# Redesigning a minibinder for a Knr4/Smi1-like protein

The target is a Knr4/Smi1-like domain-containing protein from Methylobacteriaceae.

Target sequence: MWDSVFRELRPGLTSSETDLARAEAELGFPLPQSYRNFAQSCGAGRIGGHLRIFTPVPVEAADLGSRAHLISHGVALALDGLRDEDSDEPHRFTIEGDADAGLMERACFFGQTERGDFLFFDVTPGFPEYDIWVLCADLETVHFGGADLPTFLRGLQGLEILHILGDGEGPLPATFVGDDAAALEQLGATDS

Starting minibinder: QKKESDIELMEEVQKEAKKIFEELKEEAEESGDGDGESEAKVKRLYKFVKKLIARVLRRLLRRA

Predicted complex (target, then binder):
Amino acid sequence: MWDSVFRELRPGLTSSETDLARAEAELGFPLPQSYRNFAQSCGAGRIGGHLRIFTPVPVEAADLGSRAHLISHGVALALDGLRDEDSDEPHRFTIEGDADAGLMERACFFGQTERGDFLFFDVTPGFPEYDIWVLCADLETVHFGGADLPTFLRGLQGLEILHILGDGEGPLPATFVGDDAAALEQLGATDS
Amino acid sequence: QKKESDIELMEEVQKEAKKIFEELKEEAEESGDGDGESEAKVKRLYKFVKKLIARVLRRLLRRA
Repeated sequence: MWDSVFRELRPGLTSSETDLARAEAELGFPLPQSYRNFAQSCGAGRIGGHLRIFTPVPVEAADLGSRAHLISHGVALALDGLRDEDSDEPHRFTIEGDADAGLMERACFFGQTERGDFLFFDVTPGFPEYDIWVLCADLETVHFGGADLPTFLRGLQGLEILHILGDGEGPLPATFVGDDAAALEQLGATDS
Repeated sequence: QKKESDIELMEEVQKEAKKIFEELKEEAEESGDGDGESEAKVKRLYKFVKKLIARVLRRLLRRA
């Protein structure tokens, strides 16, 4: 499958079944099938020189759960939509684009671009795939990215990128360059 | 542990910005300022807060 998405494919540190089970237990919902396959086949790395998909790995700083949690928390803080479950106060989140009102509440972040856009699933447990969306770096605009991971990635390799990322950048190269465990450990060891 | 410290930083930034937001809102109401001008100021502050937190997130996610 991924040989048809990437013309150049260098796998990185892949996720084991144990890694995936740990991530799903932490998240509280199943990961979609195409993402699971990506994490097990391609692993951690850089896509098209421009984006990263976070995967379950034993290196905490690079791990899907750690990064998803951090992004979700920061996005909630930025949007002043941090309410407890029994609050009647409306969210102050402003979304532009094709999103519905509940989209951000169902979001599970799983990647980012070099510019700081965030990739997220619209989590719909019971379906084998979740729709993929992009929250732009301004934290105000969302775009639909595709119905599964291969479709999303192929969209970025064609003219659909103009609608998915909302800029004038041309199609991304069909490349995956993986990070091995040593590279991921360096990410975890760096102080700010 | 370091990640917990960074999360606390984001929370402090949002908390301080929220205080400024409420102060500006109260000042606009007390002065009898026009709804359009007061709304514009609040909107700009809100965008500034978003940009500040987005910058912190980008820094935390790009540590290498």

The structures and binding effects here are model predictions, so experiments could tell a different story.

1. Is Q14L with R62N an upgrade on the starting binder? No, a predicted downgrade, so the starting binder remains the template, meaning the best design so far. Binder Q14, in the first helix, rests against target L77, while R62, in the tail, has no steady partner. The variant cannot be placed reliably on the target, and either substitution could be responsible.

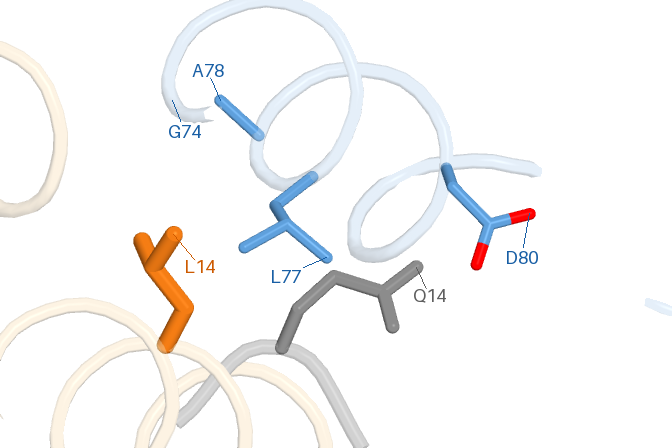
Q14L beside target G74, L77, A78 and D80, with the old side chain gray, the new one orange and the target's residues blue. The close-ups each come from a single predicted structure, whose polar contacts are dashed; only those that persist from model to model count as bonds in the text.

2. Does K50N weaken or strengthen the predicted association with the target? It weakens it, and the template stays. K50, in the binder's second helix, lies against target A78 and forms a salt bridge with E140. Asparagine is shorter, neutral and a poor helix former, and here nothing is added to compensate. That may be why no dependable bound structure emerges.

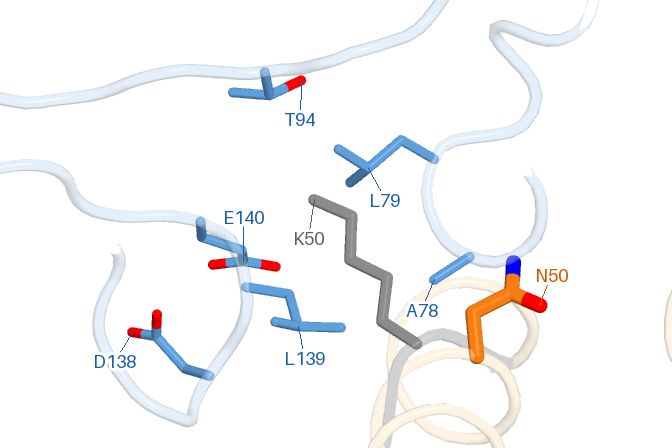
K50N overlaid on the template's pose, near target A78, L139 and E140.

3. Is E11G with L57M an improvement over the template? No, it's a predicted step backward and is dropped. Binder E11 hydrogen bonds to target H73, and L57 nestles against target L70, G74 and F118. Glycine removes the bonding side chain and tends to loosen helices, while methionine reshapes a hydrophobic contact. Either could account for the variant's uncertain placement.

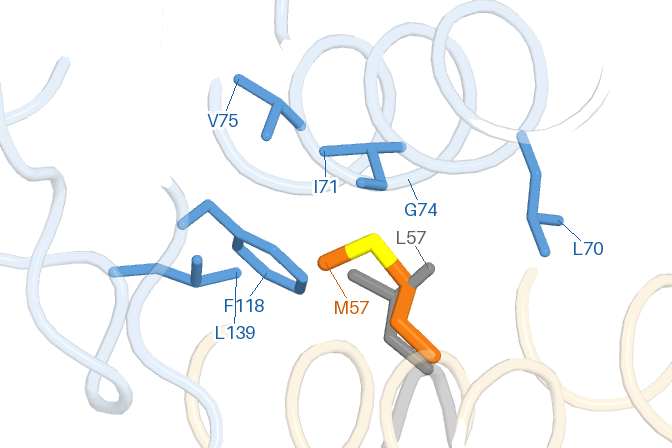
L57M among target L70, I71, G74 and F118.

4. Is Q14L on its own an upgrade? No, a downgrade in the model, so the template keeps Q14. The binding mode is again unresolved, showing that this substitution can do harm without R62N. Leucine looks like a natural partner for target L77, and the contacts don't explain why it fares worse than glutamine.

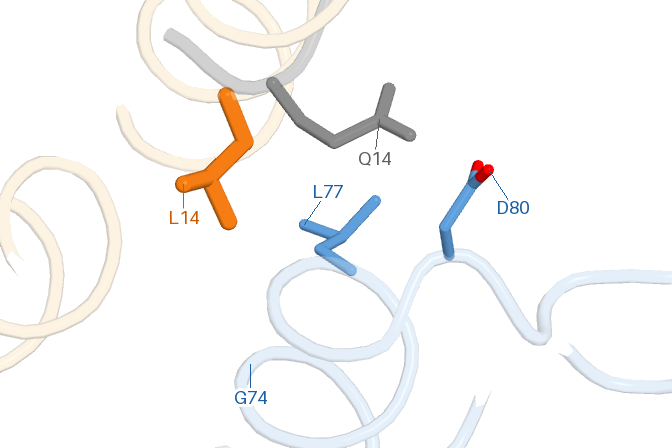
Q14L overlaid on the template's pose, near target G74, L77 and D80.

5. Does I7T with R58Q weaken or strengthen the modelled association? It does neither, and the template is unchanged. Binder position 7 leans on target H73 with either side chain. Binder R58 hydrogen bonds to the backbone of target E114, whereas glutamine bonds to the backbone of G116 and touches F118. It looks like an even trade.

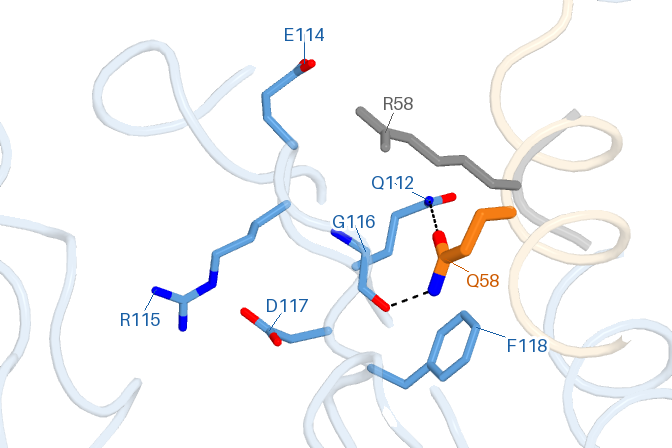
R58Q near target E114, G116 and F118.

6. Is K3T an improvement over the template? Yes, a large predicted improvement, and it becomes the new template. K3, near the start of the binder's first helix, only grazes the target. Threonine hydrogen bonds to target E60 through both side chain and backbone, bonds to R67 and rests on S66. Nearby, binder D6 and I7 gain contact with target L70 and H69, although binder L61 loses its hold on R67. A short hydroxyl side chain probably lets this end of the helix settle close to the target.

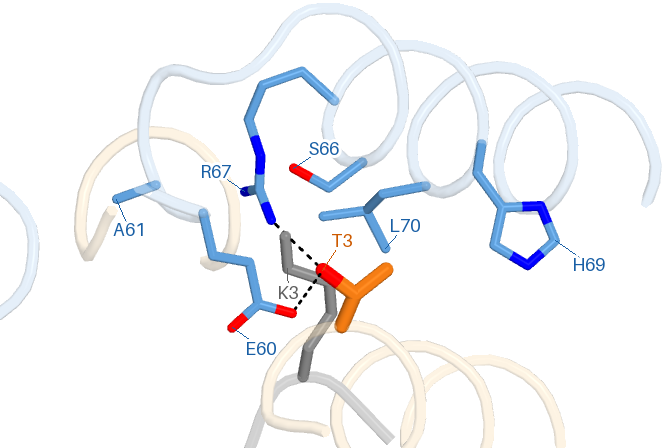
K3T beside target E60, S66 and R67.

7. Is the combination of Y46L, K47R and I53Y an upgrade? No, a large predicted downgrade, and none is kept. In the binder's second helix, position 46 loses its packing on target G81 and L82, and position 47 its salt bridge to target E140. The new Y53 hydrogen bonds to the backbone of target L77, where isoleucine simply packed. The binder shifts, and its T3 loses the bond to target R67. Tyrosine's bulk may force that move, but it isn't tested alone.

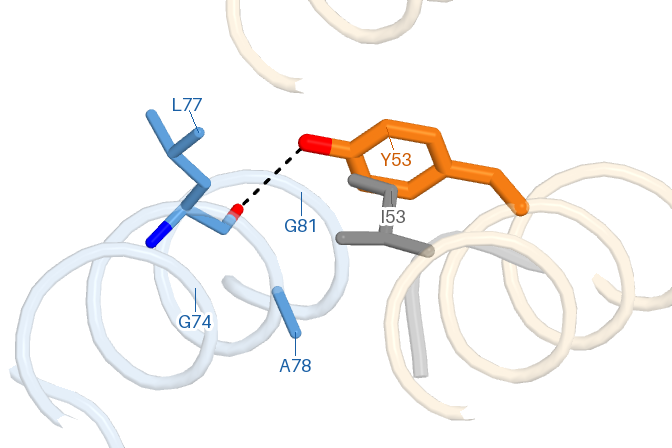
I53Y near target L77, A78 and G81.

8. Does I7M with E11D weaken or strengthen the predicted association? Neither, so the template stands. Methionine covers target H69 and H73 just as isoleucine does. The shorter aspartate keeps the hydrogen bond to H73 but gives up packing against it and target L77. The binder seems to tolerate some variation here.

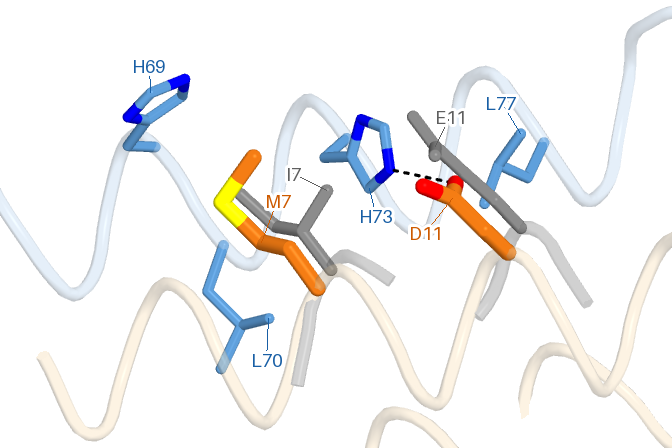
I7M and E11D facing target H69, H73 and L77.

9. Is K47W with L61E an improvement over the template? No, it's a big step backward in the model and is discarded. Binder L61 sits against target L70, I71, Q112 and F118, a largely oily patch where burying glutamate should be costly. Tryptophan, meanwhile, cannot replace binder K47's salt bridge to target E140. With no trustworthy complex to inspect, both remain suspects.

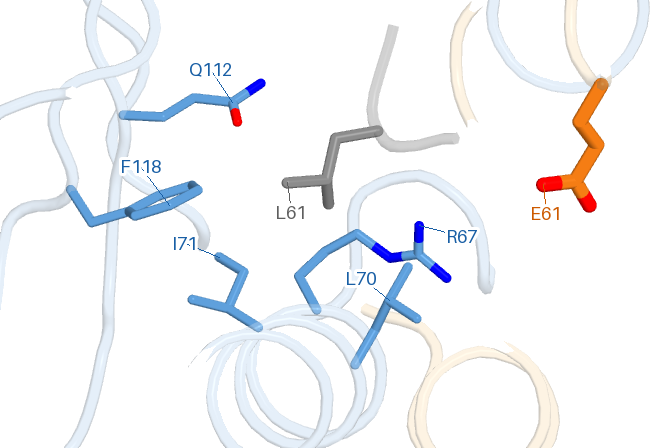
L61E overlaid on the template's pose, among target L70, I71, Q112 and F118.

10. Is M10L with A54L an upgrade? Yes, a predicted upgrade, and both enter the template. Binder A54 touches target L139, and leucine extends that contact to A78. Binder position 10 goes from packing on target G74 to only brushing the surface. Binder R58 also gains a bond to the backbone of target G116, while K47 loses its salt bridge to target E140. Fuller hydrophobic packing at 54 is a plausible source of the gain, though the two substitutions aren't separated.

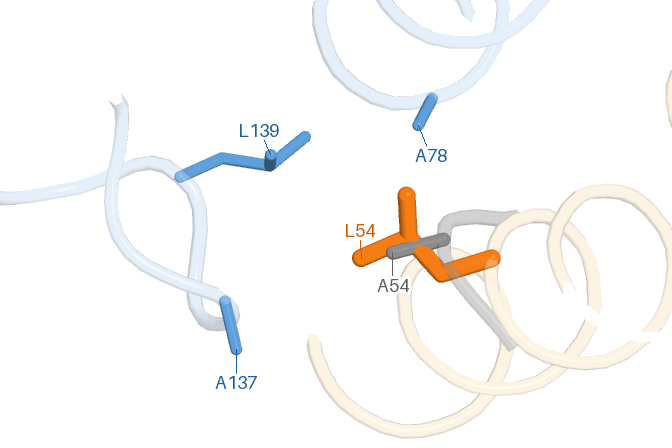
A54L beside target A78, A137 and L139.

11. Does Y46R with K50A weaken or strengthen the modelled association? It strengthens it, and both are carried forward. Binder Y46 simply rests on target L82. Arginine keeps that contact, hydrogen bonds to the backbone of R83 and forms salt bridges with D84 and E85, a good match for this acidic loop. Binder position 50 gives up its bonds to target D138 and E140, but alanine fits against A78 and L82. So lysine is not essential there, at least alongside R46.

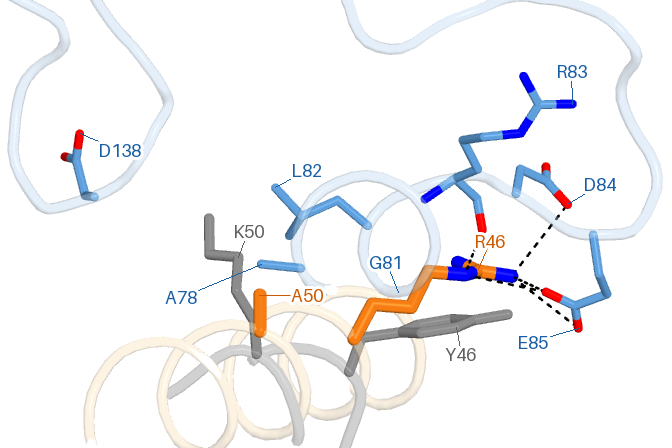
Y46R and K50A near target A78, L82, D84 and E85.

12. Is R46N with L57I an improvement over the template? No, it's a major predicted step backward, so R46 and L57 stay. Asparagine touches only target G81, losing arginine's salt bridges and backbone bond. Isoleucine keeps target G74 and F118 but loses L70 and I71, perhaps because it branches closer to the backbone. The polar and hydrophobic losses may both contribute.

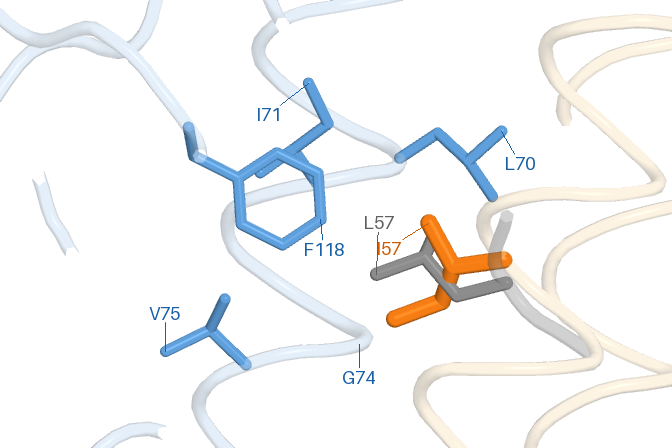
L57I among target L70, I71, G74 and F118.

13. Is the combination of K2Q, Q14F and R62N an upgrade? Yes, a computed upgrade, and all three join the template. Binder K2 and R62 hardly reach the target, whereas their replacements hydrogen bond to target T190 and Q112, respectively. Binder position 14 trades hydrogen bonds to target L77 and D80 for a ring lying across L77, D80 and G81. A flat ring may suit this surface better than the leucine tried earlier, but the credit belongs to the trio.

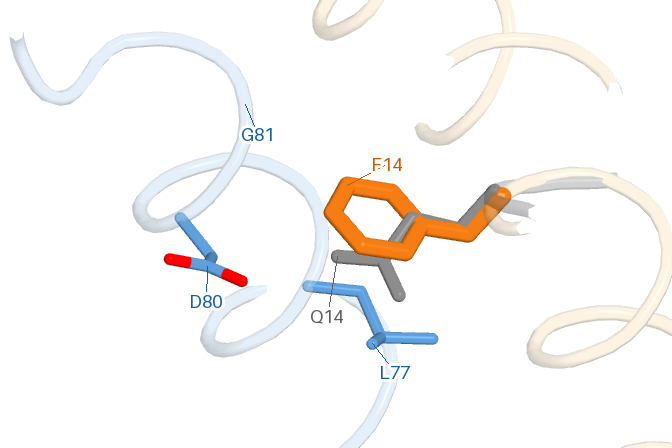
Q14F beside target L77, D80 and G81.

14. Does L10D with K47Q weaken or strengthen the predicted association? It weakens it sharply, and both are rejected. Binder L10 only skims target L70, G74 and L77, yet aspartate would put a charge beside that nonpolar stretch. Glutamine removes binder K47's salt bridge to target E140, which is present again in this template. The variant finds no convincing bound arrangement. Since round 10 improves without that bridge, aspartate may be the bigger problem.

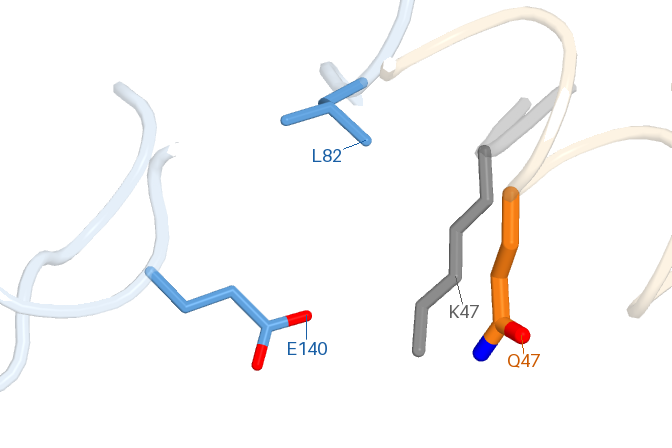
K47Q overlaid on the template's pose, near target L82 and E140.

15. Is R58M with A64Q an improvement over the template? No, it's predicted to be on par, and neither is adopted. Binder R58 hydrogen bonds to the backbone of target G116 and A137, while methionine packs against G116 and F118 instead, perhaps making up the difference. The binder's last residue makes only glancing contact either way.

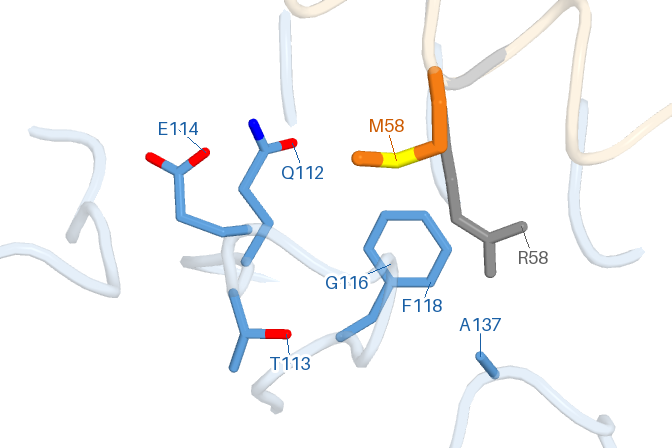
R58M near target G116, F118 and A137.

The best design overall comes from round 13 and carries K2Q, K3T, M10L, Q14F, Y46R, K50A, A54L and R62N. Its predicted binding is far better than the starting binder's, with a confidently modelled interface.

Final minibinder: QQTESDIELLEEVFKEAKKIFEELKEEAEESGDGDGESEAKVKRLRKFVAKLILRVLRRLLNRA

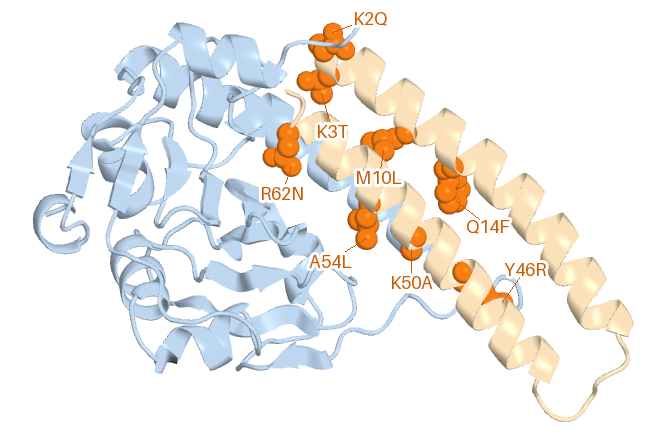
The final complex, with the target pale blue, the binder pale orange and side chains that differ from the start as orange spheres.

What does this target want from a binder? The predictions favor a hydrophobic center, with binder I53, L54, L57 and L61 covering target L70, I71, G74, L77, A78, F118 and L139. Beside it, the best design has a small alanine at 50 and an aromatic ring at 14.

At the edges, they favor well-matched polar groups. Binder T3, bonding to target E60 and R67, is the only gain traced to a single substitution. Arginine at 46 suits target D84 and E85, and an acidic residue at 11 bonds to target H73. Neutral amides at 2 and 62 add hydrogen bonds, while positions 7, 58 and 64 appear permissive.

The predictions disfavor leucine at 14 and asparagine at 50, each tested alone on the starting binder. On the weaker evidence of combined substitutions, they also argue against acidic residues at 10 or 61, glycine at 11, tyrosine at 53, and replacing R46, K47 or L57.